Antibody swaps against a bacterial molybdopterin synthase sulfur carrier subunit

The target, molybdopterin synthase sulfur carrier subunit: MKTIKIRYFAMLREETGKDWEDLKTNASNLVELFDELKGLYHFSLPREALRAAVNNSFCDWQEQLVDGSEVVLVPPVAGG

The starting Fv, numbered sequentially along each chain: VH: QVQLKESGPDLVQPSQTLSLTCTVSGFSLTSYAVHWVRQPPGKGLEWVGTLEPGGSTYYNSALKSRLSISRDTSKNQVFLKLSSLETEDTAMYYCTRGSQYSRYGGILEYWGQGTSVTVSS VL: DIQMTQTTSSLSASLGDRVTFSCRASQDVRGDLNWYQQKPDGTVKLLIFYALIRVSGVPSRFSGSGSGTDYSLTIANLEQEDFATYFCQQYLSLPVTFGSGTKLEIK

All structures and binding outcomes here are computed predictions, with no affinity measurements behind them.

Would replacing the parent sequence with the VH Y101R mutant improve predicted binding? No, it is a large setback. Tyr101 in CDR-H3 rests against target Pro75 and Pro76, whereas the arginine mutant cannot be placed reliably. Proline rings probably suit an aromatic face better than a flexible, charged chain.

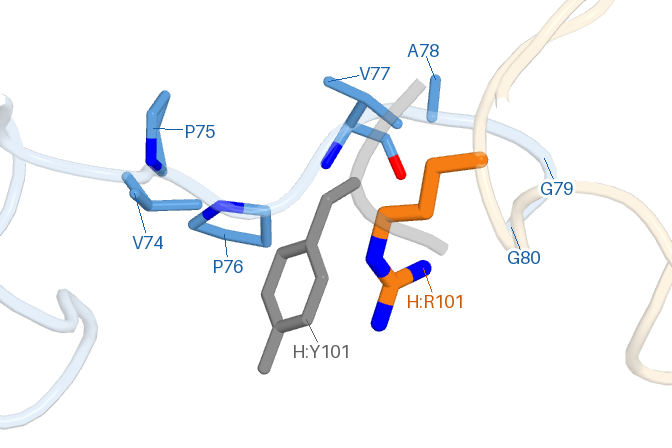
VH Y101R overlaid on the parent pose near target Pro75 and Pro76, with the old side chain gray, the new one orange and target residues blue. Only one of the repeated predictions is pictured each time, with dashes for its possible hydrogen bonds; only those that persist from model to model count as bonds in the text.

Suppose VL G31A and Y50R go in together. Is that a predicted upgrade? No, a large downgrade. Gly31 in CDR-L1 grazes target Phe9, and Tyr50 in CDR-L2 lies against target Phe9 and Val74. No dependable complex emerges. Charge on this hydrophobic patch is a plausible cause, though neither swap is isolated.

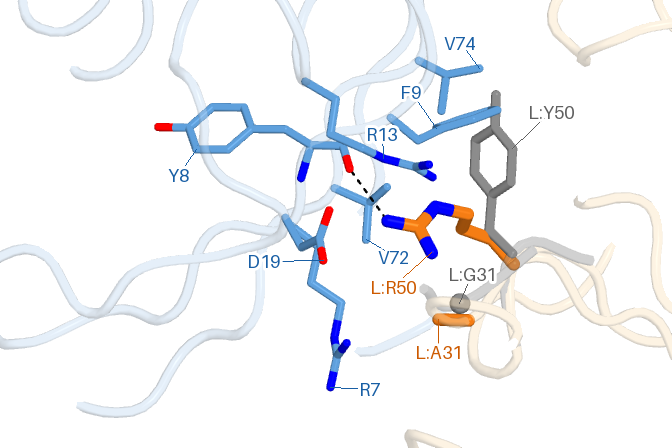
VL Y50R and G31A near target Phe9, Arg13 and Val74.

Is predicted binding lower or higher after VL D32S and Y50F? Much lower, and the binding geometry becomes uncertain. Serine cannot reproduce the salt bridge from Asp32 in CDR-L1 to target Arg13, while phenylalanine keeps the ring of Tyr50 but drops its hydroxyl. Either loss could matter.

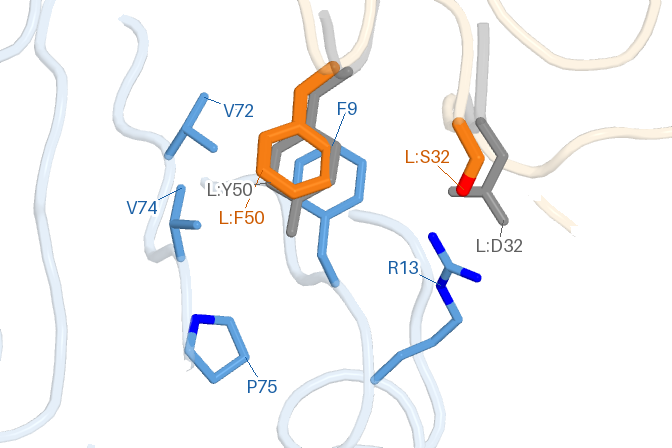
VL Y50F and D32S near target Phe9, Arg13 and Val74.

Would VL G31I with R54Q improve the modelled hold on the target? No, it is a major setback, with no settled pose. Isoleucine adds bulk beside target Phe9, and glutamine replaces the CDR-L2 arginine that hydrogen-bonds to target Ser57. Their effects cannot be separated.

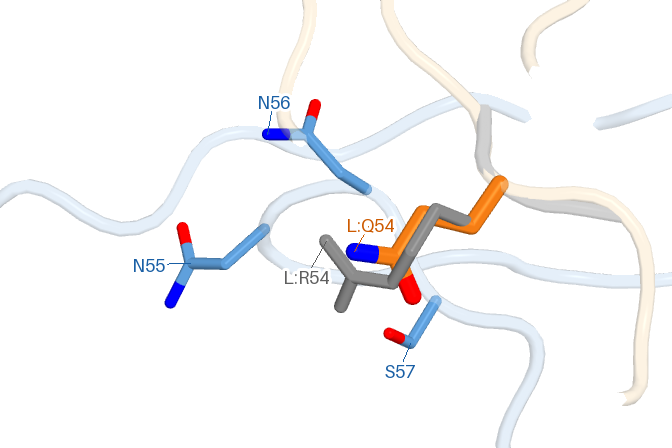
VL R54Q overlaid on the parent pose near target Asn56 and Ser57.

Suppose VH E109D is swapped in. Is that a predicted upgrade? Yes, and it becomes the parent sequence. Glu109 in CDR-H3 has no lasting target contact, but aspartate sits against target Ala78 and hydrogen-bonds to its backbone. VH Tyr101 also gains target Met11. The shorter side chain may fit better beside the target's C-terminal tail.

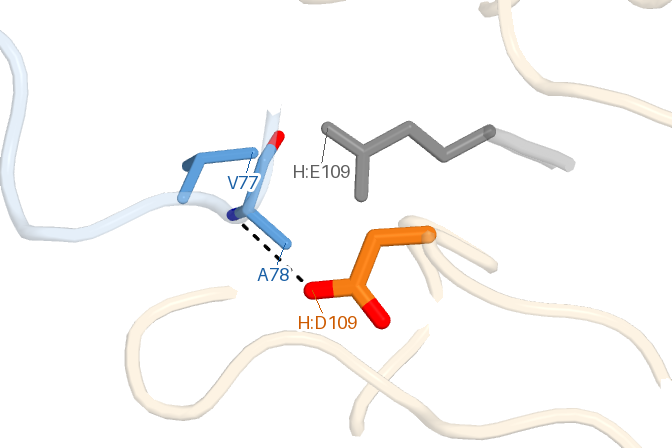
VH E109D near target Val77 and Ala78.

Does predicted binding fall or rise with VH S99R and VL G31L? It falls sharply. Ser99 in CDR-H3 hydrogen-bonds to the backbone of target Pro76 and touches Val77, while VL Gly31 skims target Phe9. Both replacements are much larger, so crowding at either site could explain why no reliable pose appears.

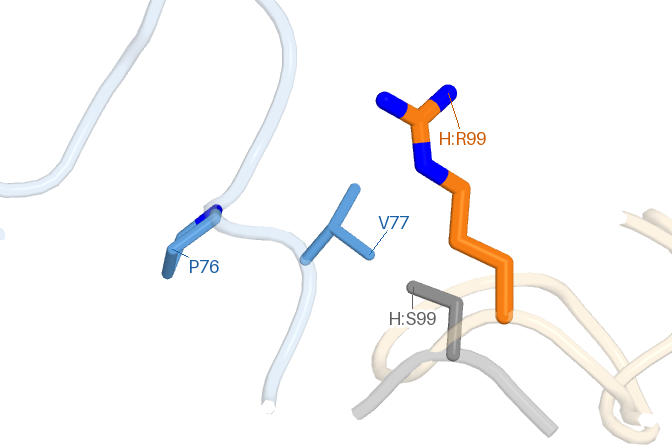
VH S99R near target Pro76 and Val77.

Would the VL R30K mutant be expected to outdo the parent sequence? No, it is a large setback. Lysine keeps this CDR-L1 position's backbone hydrogen bond to target Arg13 and its salt bridge to Asp19. It no longer packs against Arg13, and VH Arg103 now comes near that like charge instead. VH Ile107 loses target Val77 and VL Ile53 loses target Asn56, so the cost may be spread across the interface.

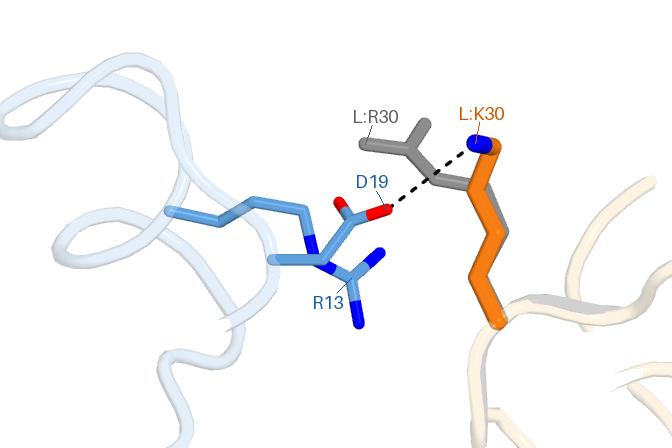
VL R30K near target Arg13 and Asp19.

Suppose VL Y50L is made. Is that a predicted upgrade? No, a steep downgrade, leaving no trustworthy pose. Tyr50 now covers target Phe9, Val72 and Val74. Leucine is hydrophobic too, so that property alone seems insufficient, and the patch probably favors tyrosine's size and shape.

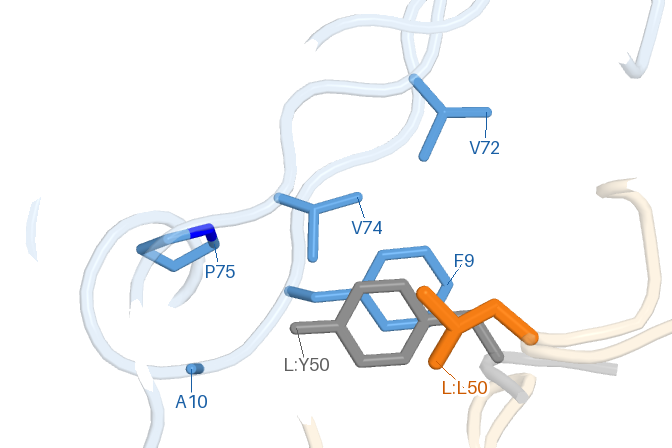
VL Y50L near target Phe9, Val72 and Val74.

Is modelled binding lower or higher after VL L52G and I53L? Higher, and both CDR-L2 swaps carry forward. Glycine gives up leucine's contact with target Arg7 and only brushes Asn56. Leu53 keeps isoleucine's contacts with target Asn56, Phe58 and Val72 and adds Ala53. VH Tyr32 and Tyr110 gain target Ala78 and Gly79, respectively.

Meanwhile VH Ile107 leaves target Val77, and the hydrogen bonds from VL Arg54 and Ser56 to target Ser57 and Arg51 disappear. Better nonpolar packing may outweigh these losses, but neither swap can be credited alone.

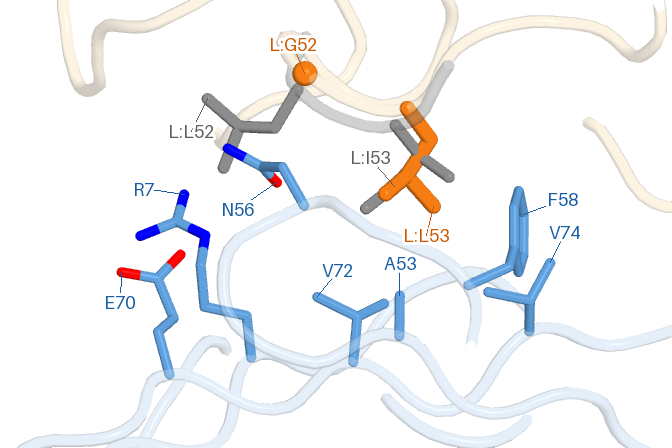
VL I53L and L52G near target Arg7, Ala53, Asn56, Phe58 and Val72.

Would VH D109Q improve predicted binding? No, it is a major setback. Asp109 by now only grazes target Ala78, whereas glutamine presses against it and hydrogen-bonds to the Gly79 backbone. The pose shifts, with VH Ser99 gaining target Val77 and VH Arg103 forming a salt bridge to target Glu14. However, VH Tyr32, Tyr101 and Tyr110 lose target Ala78, Pro75 and Gly79, respectively. That tyrosine packing appears more valuable than the new contacts.

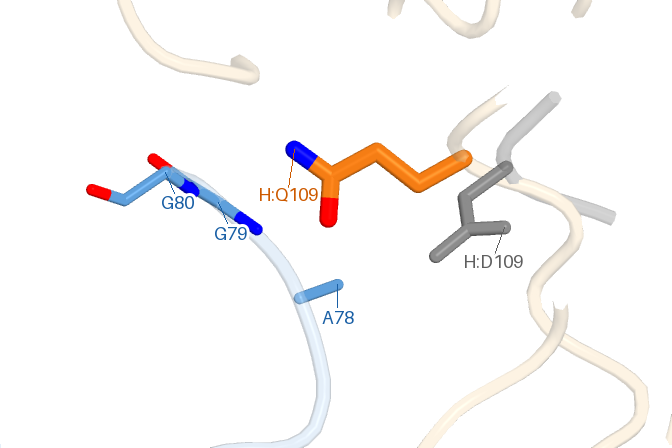
VH D109Q near target Ala78, Gly79 and Gly80.

Suppose VL R30K is paired with V96I. Is that a predicted upgrade? Yes, and the pair joins the parent sequence. Lys30 keeps the backbone hydrogen bond to target Arg13 and the salt bridge to Asp19, now also packing on Asp19, while the close approach of like charges at Arg13 goes. Position 96 in CDR-L3 has no persistent target contact either way. Since R30K alone fared badly in an earlier parent, its value seems to depend on V96I, the CDR-L2 swaps or both.

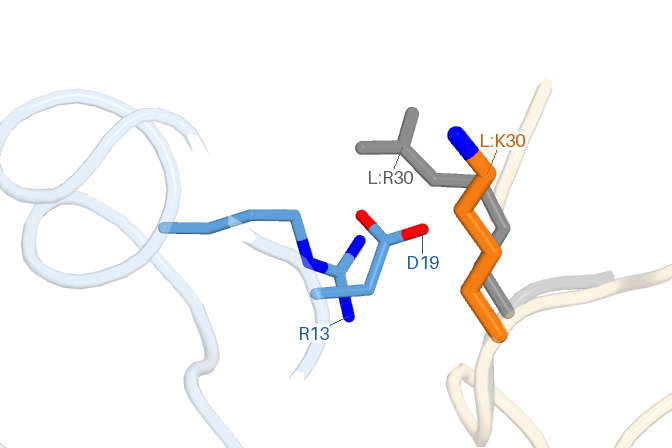
VL R30K near target Arg13 and Asp19.

Is predicted binding lower or higher after VH S99P and VL Y91D? Neither; it is essentially the same, and the parent sequence stays. Proline turns serine's glancing contact with target Val77 and Ala78 into packing on Val77, while CDR-L3 position 91 makes no stable contact before or after. That gain may be offset as VH Tyr32 loses target Ala78, VH Tyr101 loses Pro75, and VH Tyr110 loses its hydrogen bond to the Gly80 backbone.

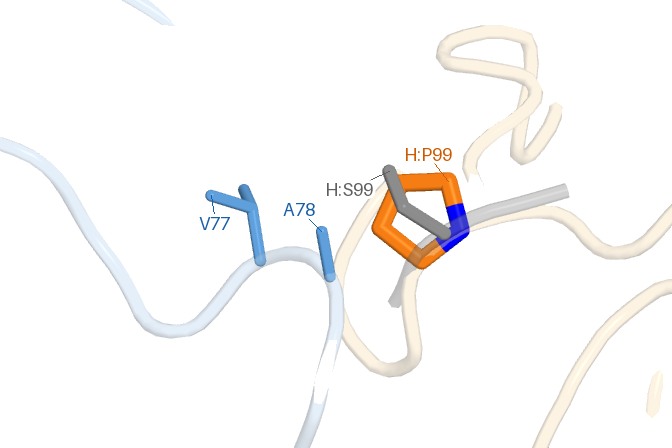
VH S99P near target Val77 and Ala78.

Would VH Y101D with VL G52L improve modelled binding? No, it is a large setback. Of tyrosine's contacts with target Met11, Pro75 and Pro76, aspartate keeps only Pro75. Leu52 meets target Asn56 and VL Phe49 gains Val77, but VL Tyr50 loses Val72 and VH Tyr110 loses its bond to Gly80. As with Y101R, charge seems a poor substitute for the ring, though G52L may share the blame.

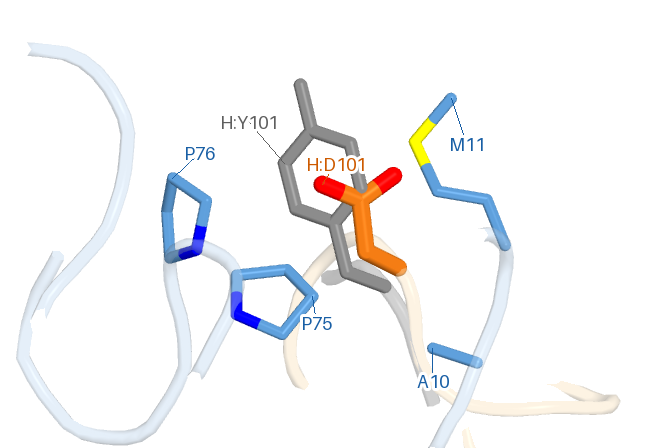
VH Y101D near target Met11, Pro75 and Pro76.

Suppose VH S99P comes with VL G31Q. Is that a predicted upgrade? No, a large downgrade, without a credible pose. Ser99 lightly touches target Val77 and Ala78, and Gly31 lightly touches Phe9. Proline restricts the backbone and glutamine adds bulk, so either could disturb its loop.

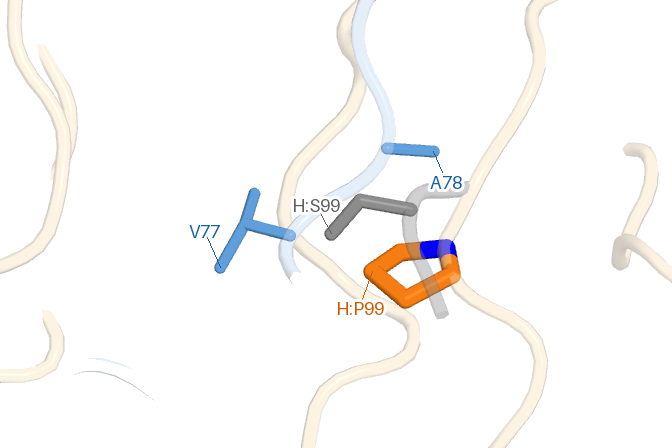
VH S99P overlaid on the parent pose near target Val77 and Ala78.

Does VL L92K lower or raise predicted binding? It lowers it greatly. Leu92 in CDR-L3 just reaches target Arg13, while lysine holds no regular contact. VL Phe49 gains target Val77, and VH Tyr32 loses Ala78. Positive charge near Arg13 may be unwelcome, but these modest changes do not explain so large a drop.

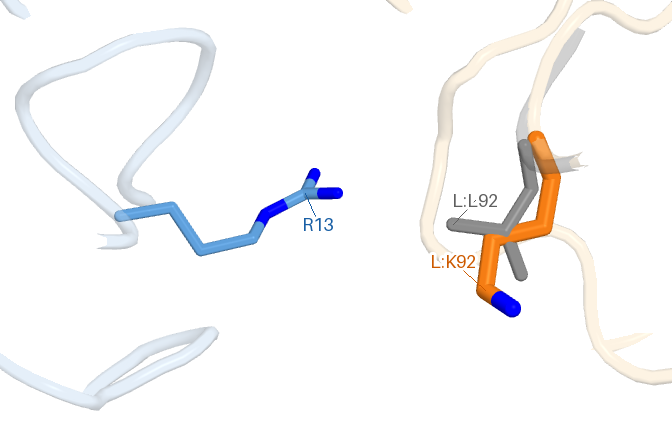
VL L92K near target Arg13.

Would VH Q100P with VL G31Q improve on the parent sequence's predicted binding? No, it is a severe setback, and the pose is unresolved. Gln100 in CDR-H3 skirts target Pro76, Val77 and Ala78, and VL Gly31 borders target Phe9. Every mutant replacing Gly31 has fared badly, suggesting little room there, but each carries a second swap.

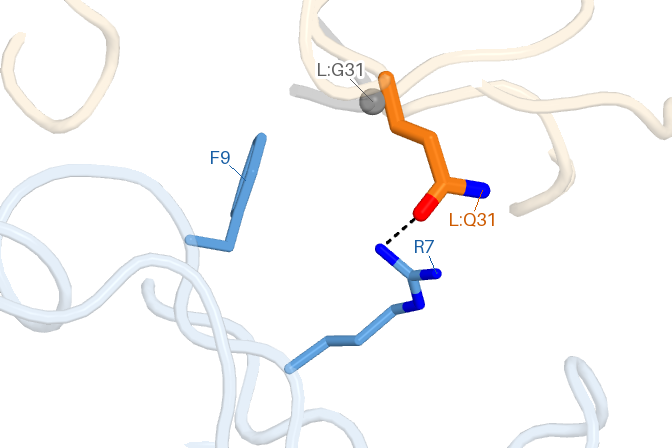
VL G31Q near target Arg7 and Phe9.

Suppose VH S99P is made alone. Is that a predicted upgrade? No, a large downgrade. Serine's light contact with target Val77 and Ala78 gives way to an uncertain complex. The same proline was tolerated alongside VL Y91D, which suggests compensation between the two, though the contacts do not show how.

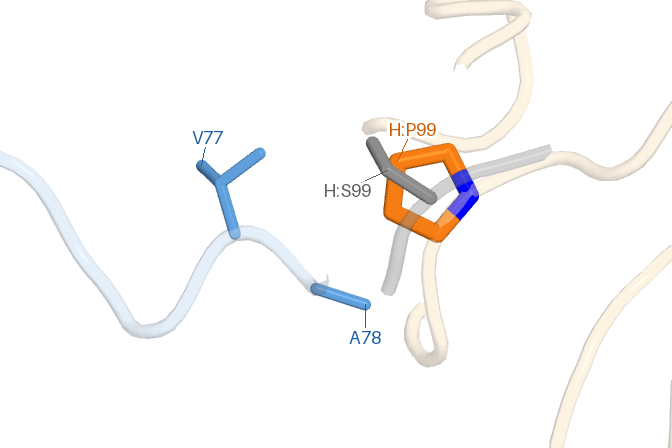
VH S99P overlaid on the parent pose beside target Val77 and Ala78.

Is predicted binding lower or higher after VH G106R? Far lower, with no dependable pose. Gly106 has no sustained target contact, so a lost interaction is not the explanation. CDR-H3 may need glycine's flexibility or small size here.

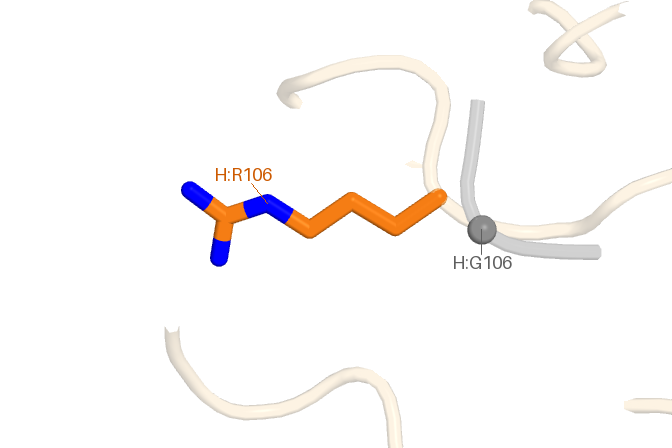
VH G106R, with no target residue close enough to be drawn.

The best design overall carries VH E109D and VL R30K, L52G, I53L and V96I. It is predicted to bind far better than the starting Fv, with a confidently modelled interface.

Its sequence is: VH: QVQLKESGPDLVQPSQTLSLTCTVSGFSLTSYAVHWVRQPPGKGLEWVGTLEPGGSTYYNSALKSRLSISRDTSKNQVFLKLSSLETEDTAMYYCTRGSQYSRYGGILDYWGQGTSVTVSS VL: DIQMTQTTSSLSASLGDRVTFSCRASQDVKGDLNWYQQKPDGTVKLLIFYAGLRVSGVPSRFSGSGSGTDYSLTIANLEQEDFATYFCQQYLSLPITFGSGTKLEIK

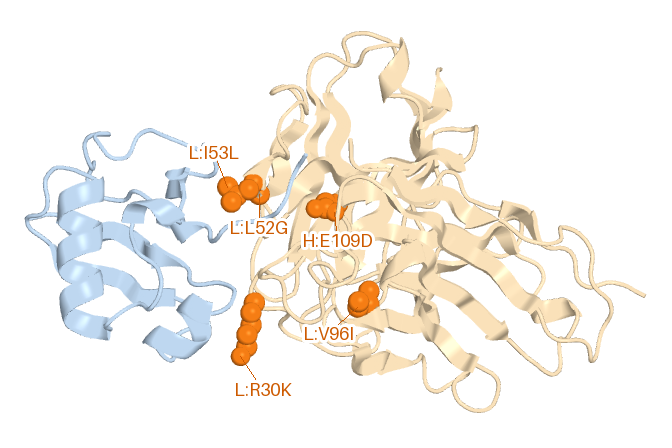
The whole final complex, with the target pale blue, the binder pale orange and side chains that differ from the start as orange spheres.

What does this target want from a binder? The predictions favor aromatic and nonpolar cover in two areas. VL Tyr50 lies over target Phe9, Val72, Val74 and Pro75, helped by framework VL Phe49 on Phe58 and Val74, and by VL Leu53 on Ala53, Asn56 and Phe58. Toward the target's tail, VH Tyr101 covers Met11, Pro75 and Pro76, VH Tyr32 meets Ala78, and VH Tyr110 rests on Gly79 and hydrogen-bonds to the Gly80 backbone.

They also favor complementary charges, with VL Asp32 facing target Arg13 and a basic VL residue 30 facing target Asp19. Lysine serves there in the final combination, which includes VL Gly52 and Ile96. At VH 109, short aspartate is preferred to glutamate or glutamine.

The predictions argue against replacing VH Tyr101 or VL Tyr50, putting lysine at VL 92 or arginine at VH 106, and introducing proline at VH 99 on its own. Less certainly, they favor keeping glycine at VL 31.